A helical surface that mixes leucines and alanines with charged side chains poses two problems at once. A binder must cover the nonpolar groups closely, and it must compensate any charge it takes out of water. The site considered here, on an iron chaperone from Demequina, is such a surface, and the binder is a nanobody. All structures and outcomes below are computed predictions rather than measurements, and real binding may differ.

Target sequence: MTAAEIDAYLAALDDPHRTTLTQLRELLAELLPDADQGLSYAVPVFKRDGLRVAGFSAAARHVSYLPHSGTLLASMNPALLDGYGWSKGALRLPTDAPPPRALIAELVAARLDEIGA

Starting nanobody: EVQLVESGGGLVQPGGSLTLSCAASGFTFDLIAMAWYRQAPGKKRELVAGIELLGQTKYMDSVKGRFTISRDNAKNSVYLQMNSLRAEDTAVYYCAAHRYSALRFREEPLYWGQGTLVTVSS

Predicted complex (target, then binder):
């Protein structure tokens, strides 16, 4: 898988989804500069040492951050997730604001801790 | 070029106070966890306090209630307020930057400052 696969995924989106997910992709690249990027089962993903760390997808009326952990979002301080819809596998992000930089960084850090990286 | 520059060390009497500052440059400060370490002569360097991106803090037991770590992302700075100082707090204090977490990982800091000496003596 390659970063060019994510480039193509983003280029196929309309705004505002393209802008929002491009910002999220750039943030993840900054947080994970040595991660492998690409599509895994048609979904954008960042991997370290063969393990999924972070991903994202476009939905019809929002975008999703994918933590790749069934327990990570539930284990967060609930105040940090206030105002966001979420489930075990996805954090819902609006398309009318940049992704929340500190929250995403915290989720990446927590996932790396889970996998021992 | 990355720089962490500590200031505020000095000589202080037991029971006194000092504020240490660390000015950071050369990296994206708001995405980095920060910490203060100290090293007394003949001792290993030890974590004193850490502060995460979202403001969560942790302290070593012996300084809890006496020391306060804080950060100012607008000034790219981290601080250590040290109150009720004791002779055993005498050490070189180092500012450090951690890529992901100061307190959750065993990874070494990415960057270290040069250190500032704190001496607590009568």
């Amino acid at each position: 898988m390659t970063a060019a696969e994510i480039d193509a995924y983003l280029a196929a989106l309309d705004d505002p989804h393209r802008t929002t997910l491009t910002q999220l992709r750039e943030l993840l690249a900054e947080l994970l500069p040595d991660a492998d990027q690409g599509l895994s089962y048609a979904v954008p993903v960042f991997k370290r040492d063969g393990l999924r760390v972070a991903g994202f997808s476009a939905a019809a009326r929002h975008v999703s951050y994918l933590p790749h952990s069934g327990t990570l979002l539930a284990s967060m301080n609930p105040a940090l997730l206030d105002g966001y819809g979420w489930s075990k596998g996805a954090l819902r992000l609006p398309t009318d604001a940049p992704p929340p930089r500190a929250l995403i960084a915290e989720l990446v850090a927590a996932r790396l801790d889970e996998i021992g990286a | 070029e990355v720089q962490l520059v500590e200031s505020g060390g000095g000589l202080v009497q037991p029971g006194g106070s000092l504020t240490l500052s660390c000015a950071a440059s050369g990296f994206t400060f708001d995405l980095i966890a920060m910490a203060w370490y100290r090293q007394a002569p003949g001792k290993k360097r030890e974590l004193v306090a850490g502060i995460e991106l979202l403001g969560q803090t942790k302290y070593m037991d012996s300084v809890k209630g006496r020391f306060t770590i804080s950060r100012d992302n607008a000034k790219n700075s981290v601080y250590l307020q040290m109150n009720s100082l004791r002779a055993e707090d005498t050490a070189v204090y180092y500012c450090a930057a951690h890529r992901y977490s100061a307190l959750r990982f065993r990874e070494e800091p990415l960057y270290w400052g040069q250190g500032t000496l704190v001496t607590v003596s009568s």

Residues are numbered sequentially along each chain, not by an antibody scheme, and CDR1 to CDR3 are the nanobody's binding loops. Each candidate is made from, and compared with, the parent sequence, meaning the best design so far.

## Candidate 1: positions 31 and 54

Changing leucine 31 to lysine in CDR1 and leucine 54 to isoleucine in CDR2 reduces predicted binding. Neither this candidate nor the starting nanobody is placed reliably on the target, so contacts cannot explain the difference.

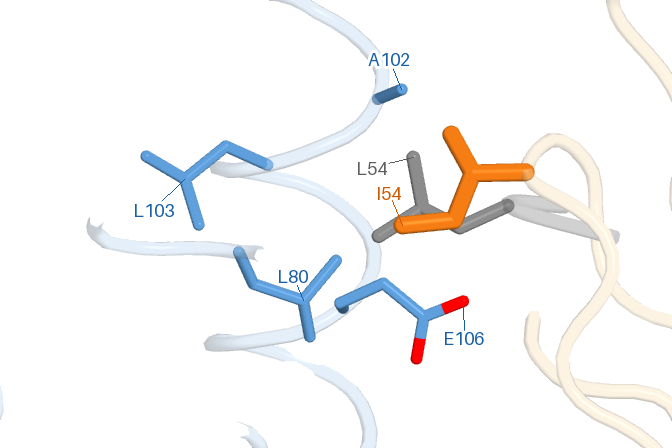
Leucine 54 to isoleucine, with the old side chain gray, the new one orange, and target Leu80, Ala102, Leu103 and Glu106 blue. Throughout, dashed lines are the polar contacts of just the one model drawn; the description keeps to bonds found in a majority of the models.

## Candidate 2: positions 56 and 109

Glutamine 56 to arginine in CDR2, with proline 109 to tyrosine in CDR3, gives a poorer predicted binder. The binding geometry is again too uncertain to interpret, and both changes are dropped.

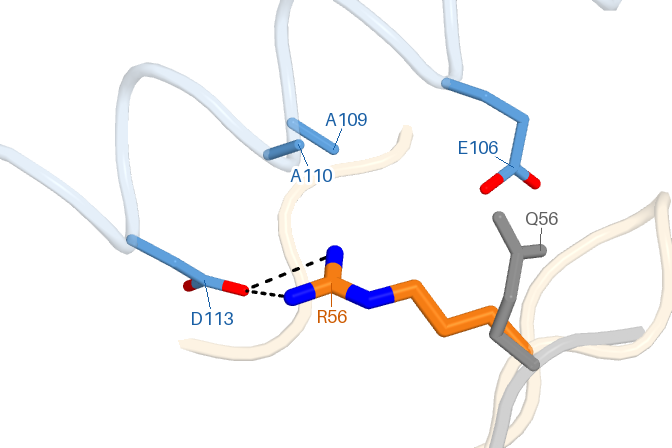
Glutamine 56 to arginine near target Glu106, Ala109 and Asp113, with the parent overlaid on the candidate's pose.

## Candidate 3: position 54

With leucine 54 to glycine alone, predicted binding is reduced. Glycine removes a nonpolar side chain and loosens the backbone. Either could matter, but there is no dependable complex to distinguish them.

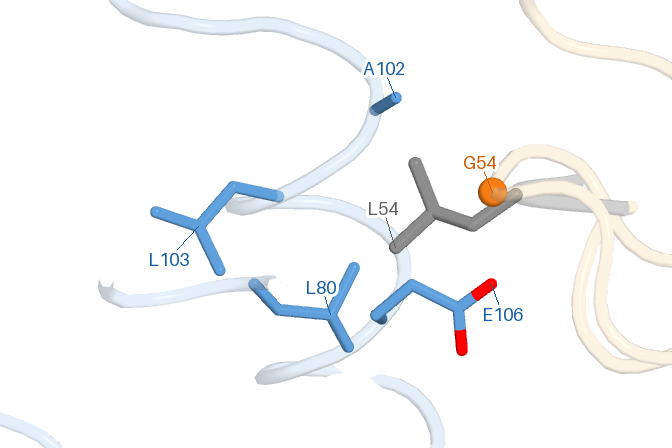
Leucine 54 to glycine beside target Leu80, Ala102, Leu103 and Glu106.

## Candidate 4: position 28

Changing threonine 28 to serine in CDR1 improves predicted binding. The nanobody now adopts a defined position, with its Ser28 hydrogen bonded to target Glu30. Serine keeps threonine's hydroxyl but lacks its methyl branch, which may let it approach the carboxylate more easily. This becomes the parent sequence.

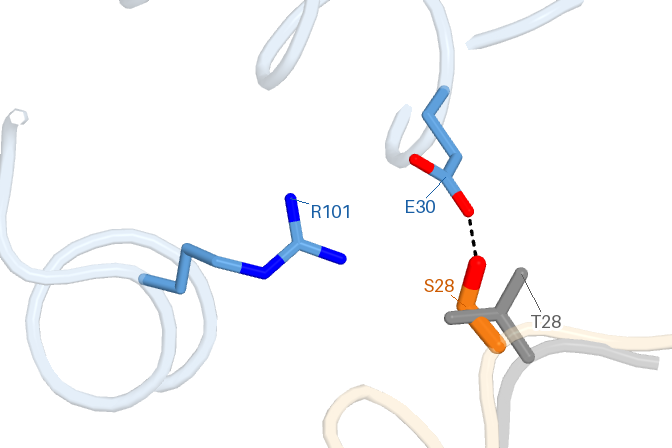
Threonine 28 to serine with target Glu30 and Arg101.

## Candidate 5: positions 30 and 53

Aspartate 30 to threonine in CDR1 and leucine 53 to histidine in CDR2 make a much poorer predicted binder. In the parent sequence, Asp30 forms a salt bridge with target Arg101, while Leu53 only grazes target Ala102 and Ala105. The candidate has no settled placement. Losing the charge pair is a plausible cause, though histidine may contribute.

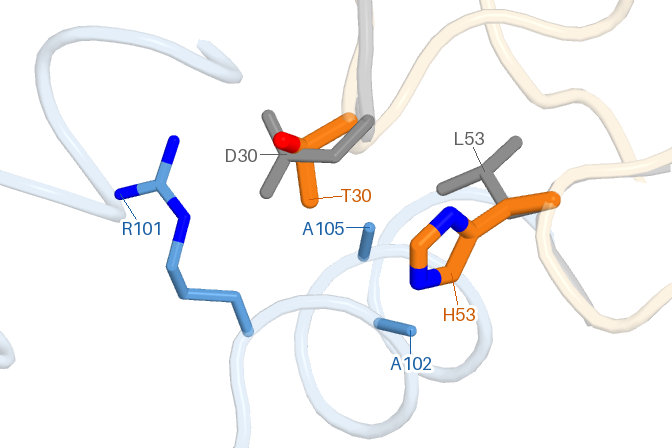
Aspartate 30 to threonine and leucine 53 to histidine, overlaid on the parent's pose near target Arg101, Ala102 and Ala105.

## Candidate 6: positions 52 and 53

Changing glutamate 52 to threonine and leucine 53 to proline, both in CDR2, greatly improves predicted binding. Binder Glu52 lies close to target Glu106, a like charge, whereas Thr52 rests against that residue and hydrogen bonds to it. Pro53 replaces leucine's marginal contacts with packing against target Ala102 and Glu106.

Elsewhere, binder Leu31 reaches target Ala105, the backbone of binder Leu54 hydrogen bonds to target Glu106, and binder Gln56 meets target Leu80. Less repulsion and a stiffer loop could both allow this closer fit, but their shares cannot be separated. Both changes are carried forward.

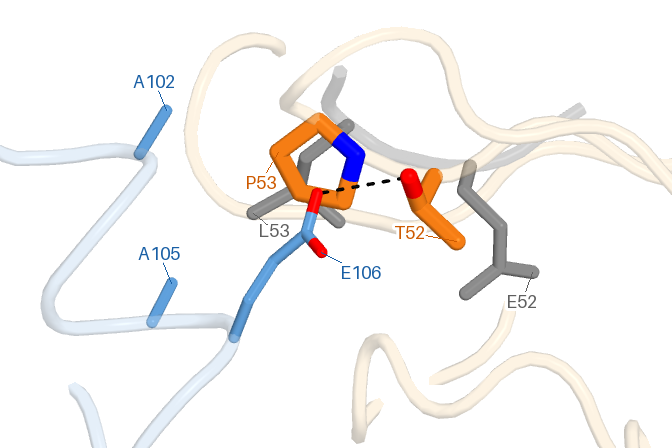
Glutamate 52 to threonine and leucine 53 to proline with target Ala102, Ala105 and Glu106.

## Candidate 7: positions 28 and 31

Serine 28 to arginine, together with leucine 31 to isoleucine, reduces predicted binding. Binder Arg28 exchanges the hydrogen bond to target Glu30 for packing and a salt bridge, but also brings positive charge near target Arg101. Binder Ile31 touches the same target residues as leucine does: Leu27, Glu30, Leu31, Arg101 and Ala105. Repulsion or isoleucine's different shape may outweigh the new salt bridge.

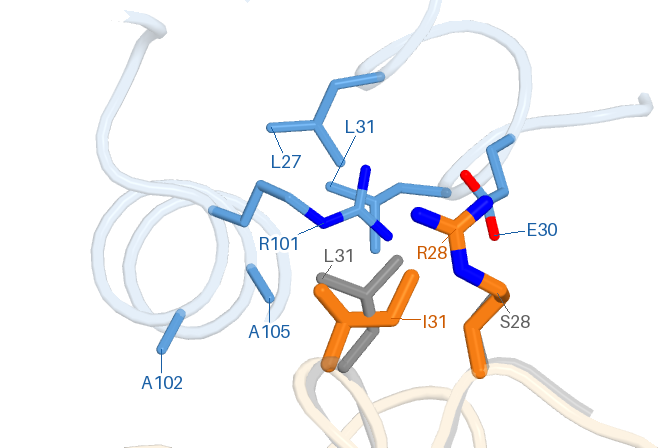
Serine 28 to arginine and leucine 31 to isoleucine with target Leu27, Glu30, Leu31 and Arg101.

## Candidate 8: positions 28 and 52

With serine 28 to threonine and threonine 52 to methionine, predicted binding is sharply reduced. The parent's hydroxyls at these positions bond to target Glu30 and Glu106, and the candidate no longer docks convincingly. The first change reverses an earlier gain, and methionine has no hydroxyl to offer, so both may contribute.

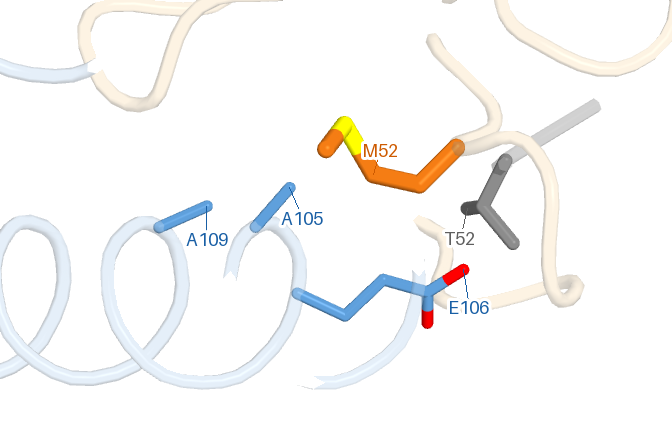
Threonine 52 to methionine beside target Ala105, Glu106 and Ala109.

## Candidate 9: positions 54 and 56

Leucine 54 to phenylalanine and glutamine 56 to tyrosine yield a far poorer predicted binder. In the parent sequence, Leu54 nestles among target Leu80, Ala102, Leu103 and Glu106, while Gln56 touches target Leu80 and hydrogen bonds to Glu106. The candidate's placement is uncertain, perhaps because two aromatic rings crowd this patch.

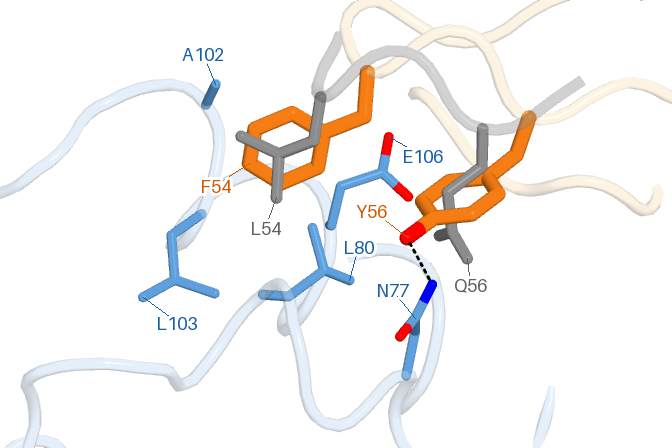
Leucine 54 to phenylalanine and glutamine 56 to tyrosine with target Asn77, Leu80, Leu103 and Glu106.

## Candidate 10: positions 54 and 100

Changing leucine 54 to aspartate and, in CDR3, tyrosine 100 to leucine strongly reduces predicted binding. The parent's Tyr100 hydrogen bonds to target Arg48 and lies against target Ala109 and Leu112. Leucine cannot make that bond, and aspartate would put negative charge on a largely nonpolar patch beside target Glu106. Either may explain why no reliable complex emerges.

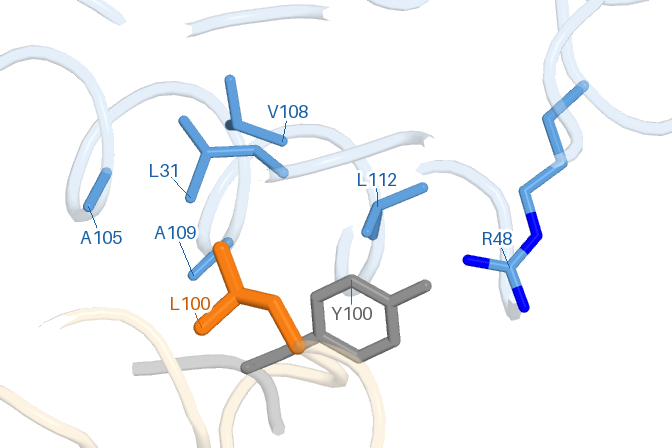
Tyrosine 100 to leucine with target Leu31, Arg48, Ala109 and Leu112.

## Candidate 11: positions 31 and 104

The candidate combining leucine 31 to phenylalanine with arginine 104 to isoleucine is a much poorer predicted binder, and its orientation is unresolved. Isoleucine cannot keep the salt bridge between Arg104 in CDR3 and target Asp113. Phenylalanine may also be too large for the space by target Leu27, Leu31 and Ala105.

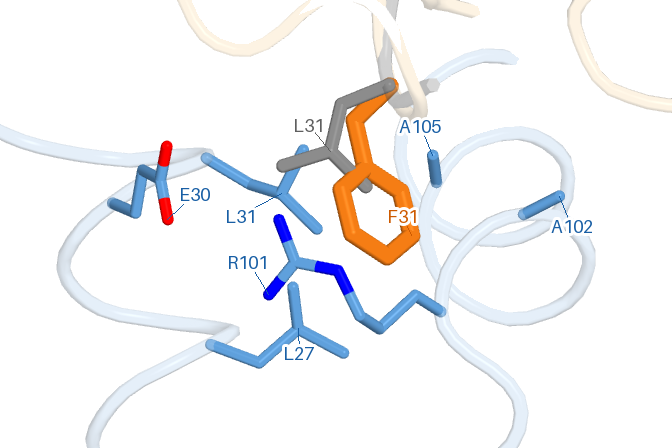
Leucine 31 to phenylalanine, overlaid on the parent's pose among target Leu27, Glu30, Leu31 and Arg101.

## Candidate 12: positions 54 and 56

Leucine 54 to tyrosine plus glutamine 56 to tyrosine greatly reduces predicted binding. No defined interface replaces the parent's contacts with target Leu80 and Glu106. Crowding is again plausible, but candidate 9 also carries binder Tyr56, so neither isolates the ring at position 54.

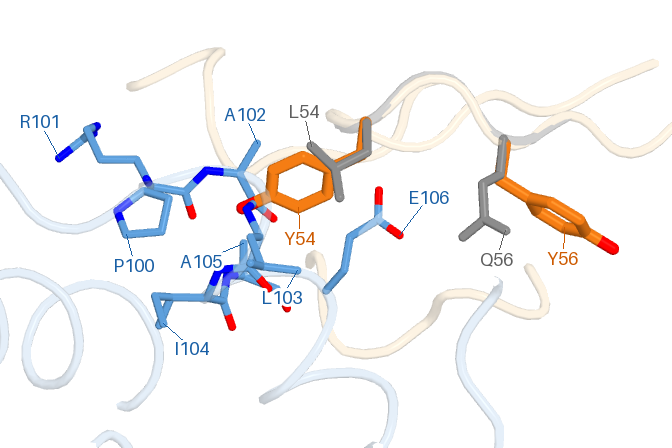
Leucine 54 to tyrosine and glutamine 56 to tyrosine, overlaid on the parent's pose near target Ala102, Leu103 and Glu106.

## Candidate 13: positions 56 and 100

With glutamine 56 to arginine and tyrosine 100 to valine, predicted binding is much reduced, and the nanobody cannot be placed with confidence. Valine lacks tyrosine's reach and its hydroxyl for target Arg48, while arginine may disturb the fit around target Leu80 and Glu106 in this parent sequence.

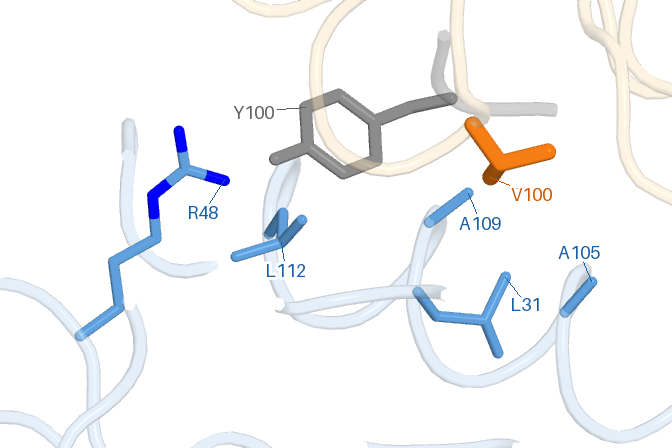
Tyrosine 100 to valine with target Arg48, Ala109 and Leu112.

## Candidate 14: position 56

Glutamine 56 to arginine on its own gives a far poorer predicted binder. Glutamine's contacts with target Leu80 and Glu106 give way to an ill-defined complex. Although arginine complements glutamate in charge, its longer side chain may not be accommodated in the parent's arrangement.

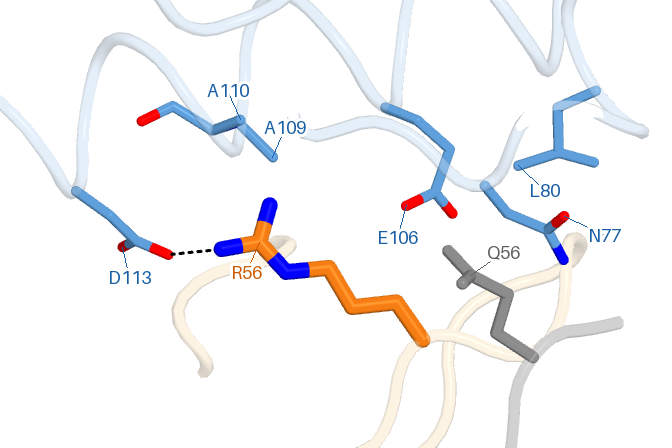
Glutamine 56 to arginine with target Asn77, Leu80, Glu106 and Asp113.

## Candidate 15: positions 56 and 98

Glutamine 56 to arginine with histidine 98 to tyrosine in CDR3 improves predicted binding. The nanobody shifts, and its Arg56 forms a salt bridge with target Glu106 in place of glutamine's contacts. Binder Tyr100 gains a hydrogen bond to target Glu30 and packs against target Glu30 and Leu31. In exchange, binder Leu31 leaves target Ala105, and target Glu106 loses its hydrogen bond from binder Thr52 and its packing with Pro53.

Comparison with candidate 14 shows that Tyr98 makes the difference when Arg56 is present. Yet neither histidine nor tyrosine there contacts the target consistently, so the effect is probably indirect, perhaps through the shape of CDR3. Both changes enter the parent sequence.

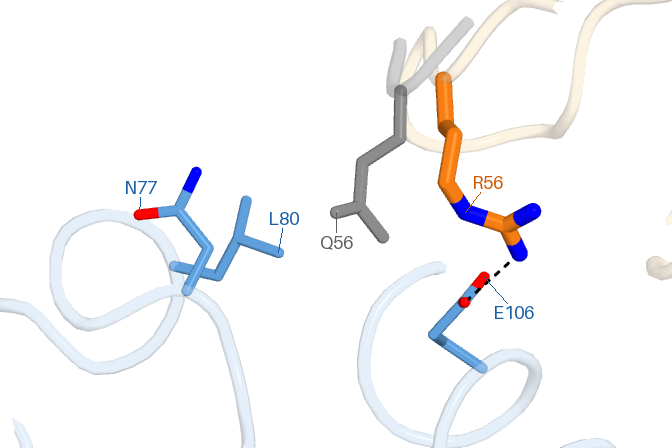
Glutamine 56 to arginine with target Asn77, Leu80 and Glu106.

## Candidate 16: positions 54 and 104

Changing leucine 54 to phenylalanine and arginine 104 to leucine sharply reduces predicted binding and leaves no trustworthy placement. The ring may spoil leucine's fit against target Leu80 and Leu103, and the salt bridge to target Asp113 can no longer form. Either could be responsible, and neither change is kept.

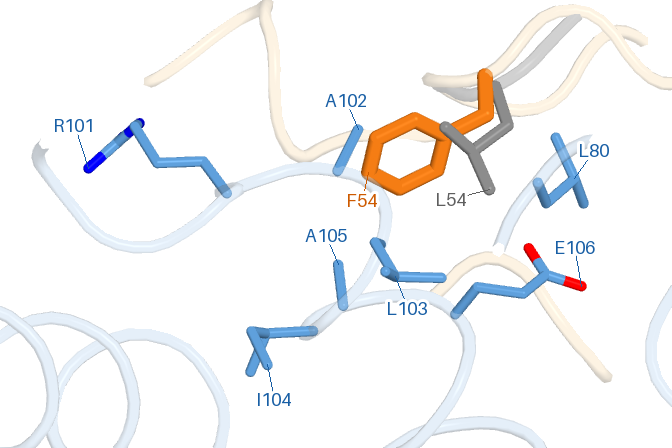
Leucine 54 to phenylalanine, overlaid on the parent's pose near target Leu80, Ala102, Leu103 and Glu106.

## The resulting design

Candidate 15 is the best design overall and a far better predicted binder than the start. It carries threonine 28 to serine, glutamate 52 to threonine, leucine 53 to proline, glutamine 56 to arginine and histidine 98 to tyrosine.

Final sequence: EVQLVESGGGLVQPGGSLTLSCAASGFSFDLIAMAWYRQAPGKKRELVAGITPLGRTKYMDSVKGRFTISRDNAKNSVYLQMNSLRAEDTAVYYCAAYRYSALRFREEPLYWGQGTLVTVSS

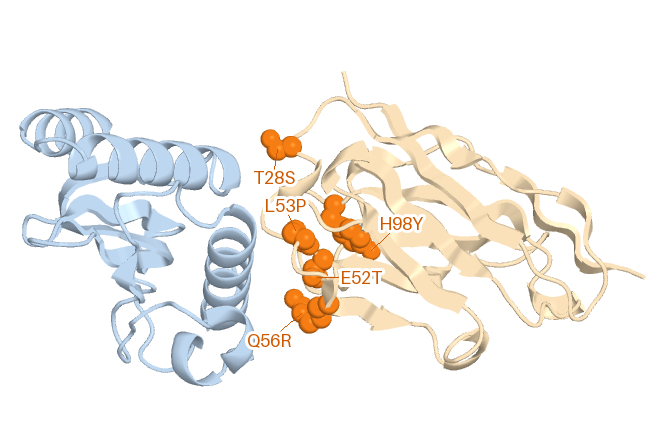
The whole final complex, with the target pale blue, the binder pale orange and side chains that differ from the start as orange spheres.

## What this target wants from a binder

The predictions favor moderately sized aliphatic side chains on the nonpolar patches. Binder Leu31 covers target Leu27 and Leu31, binder Pro53 sits on target Ala102, and binder Leu54 fits against target Leu80 and Leu103. In CDR3, Tyr100 covers target Leu31, Ser101 hydrogen bonds to that residue's backbone, and Leu103 rests on target Glu106 and Ala109.

Around these patches, they favor a polar partner for each charge: hydroxyls from binder Ser28 and Tyr100 for target Glu30, binder Asp30 for target Arg101, and binder Arg104 and Arg106 for target Asp113. Near target Glu106, they prefer a small neutral residue at binder position 52, and accept Arg56 only when Tyr98 accompanies it.

They disfavor acidic side chains near target Glu106, positive charge near target Arg101, aromatic replacements for binder Leu31 or Leu54, smaller aliphatic residues in place of Tyr100, and loss of the salt bridges made by Asp30 and Arg104. Most of these cautions rest on paired changes, so the overall pattern is firmer than the case against any single substitution.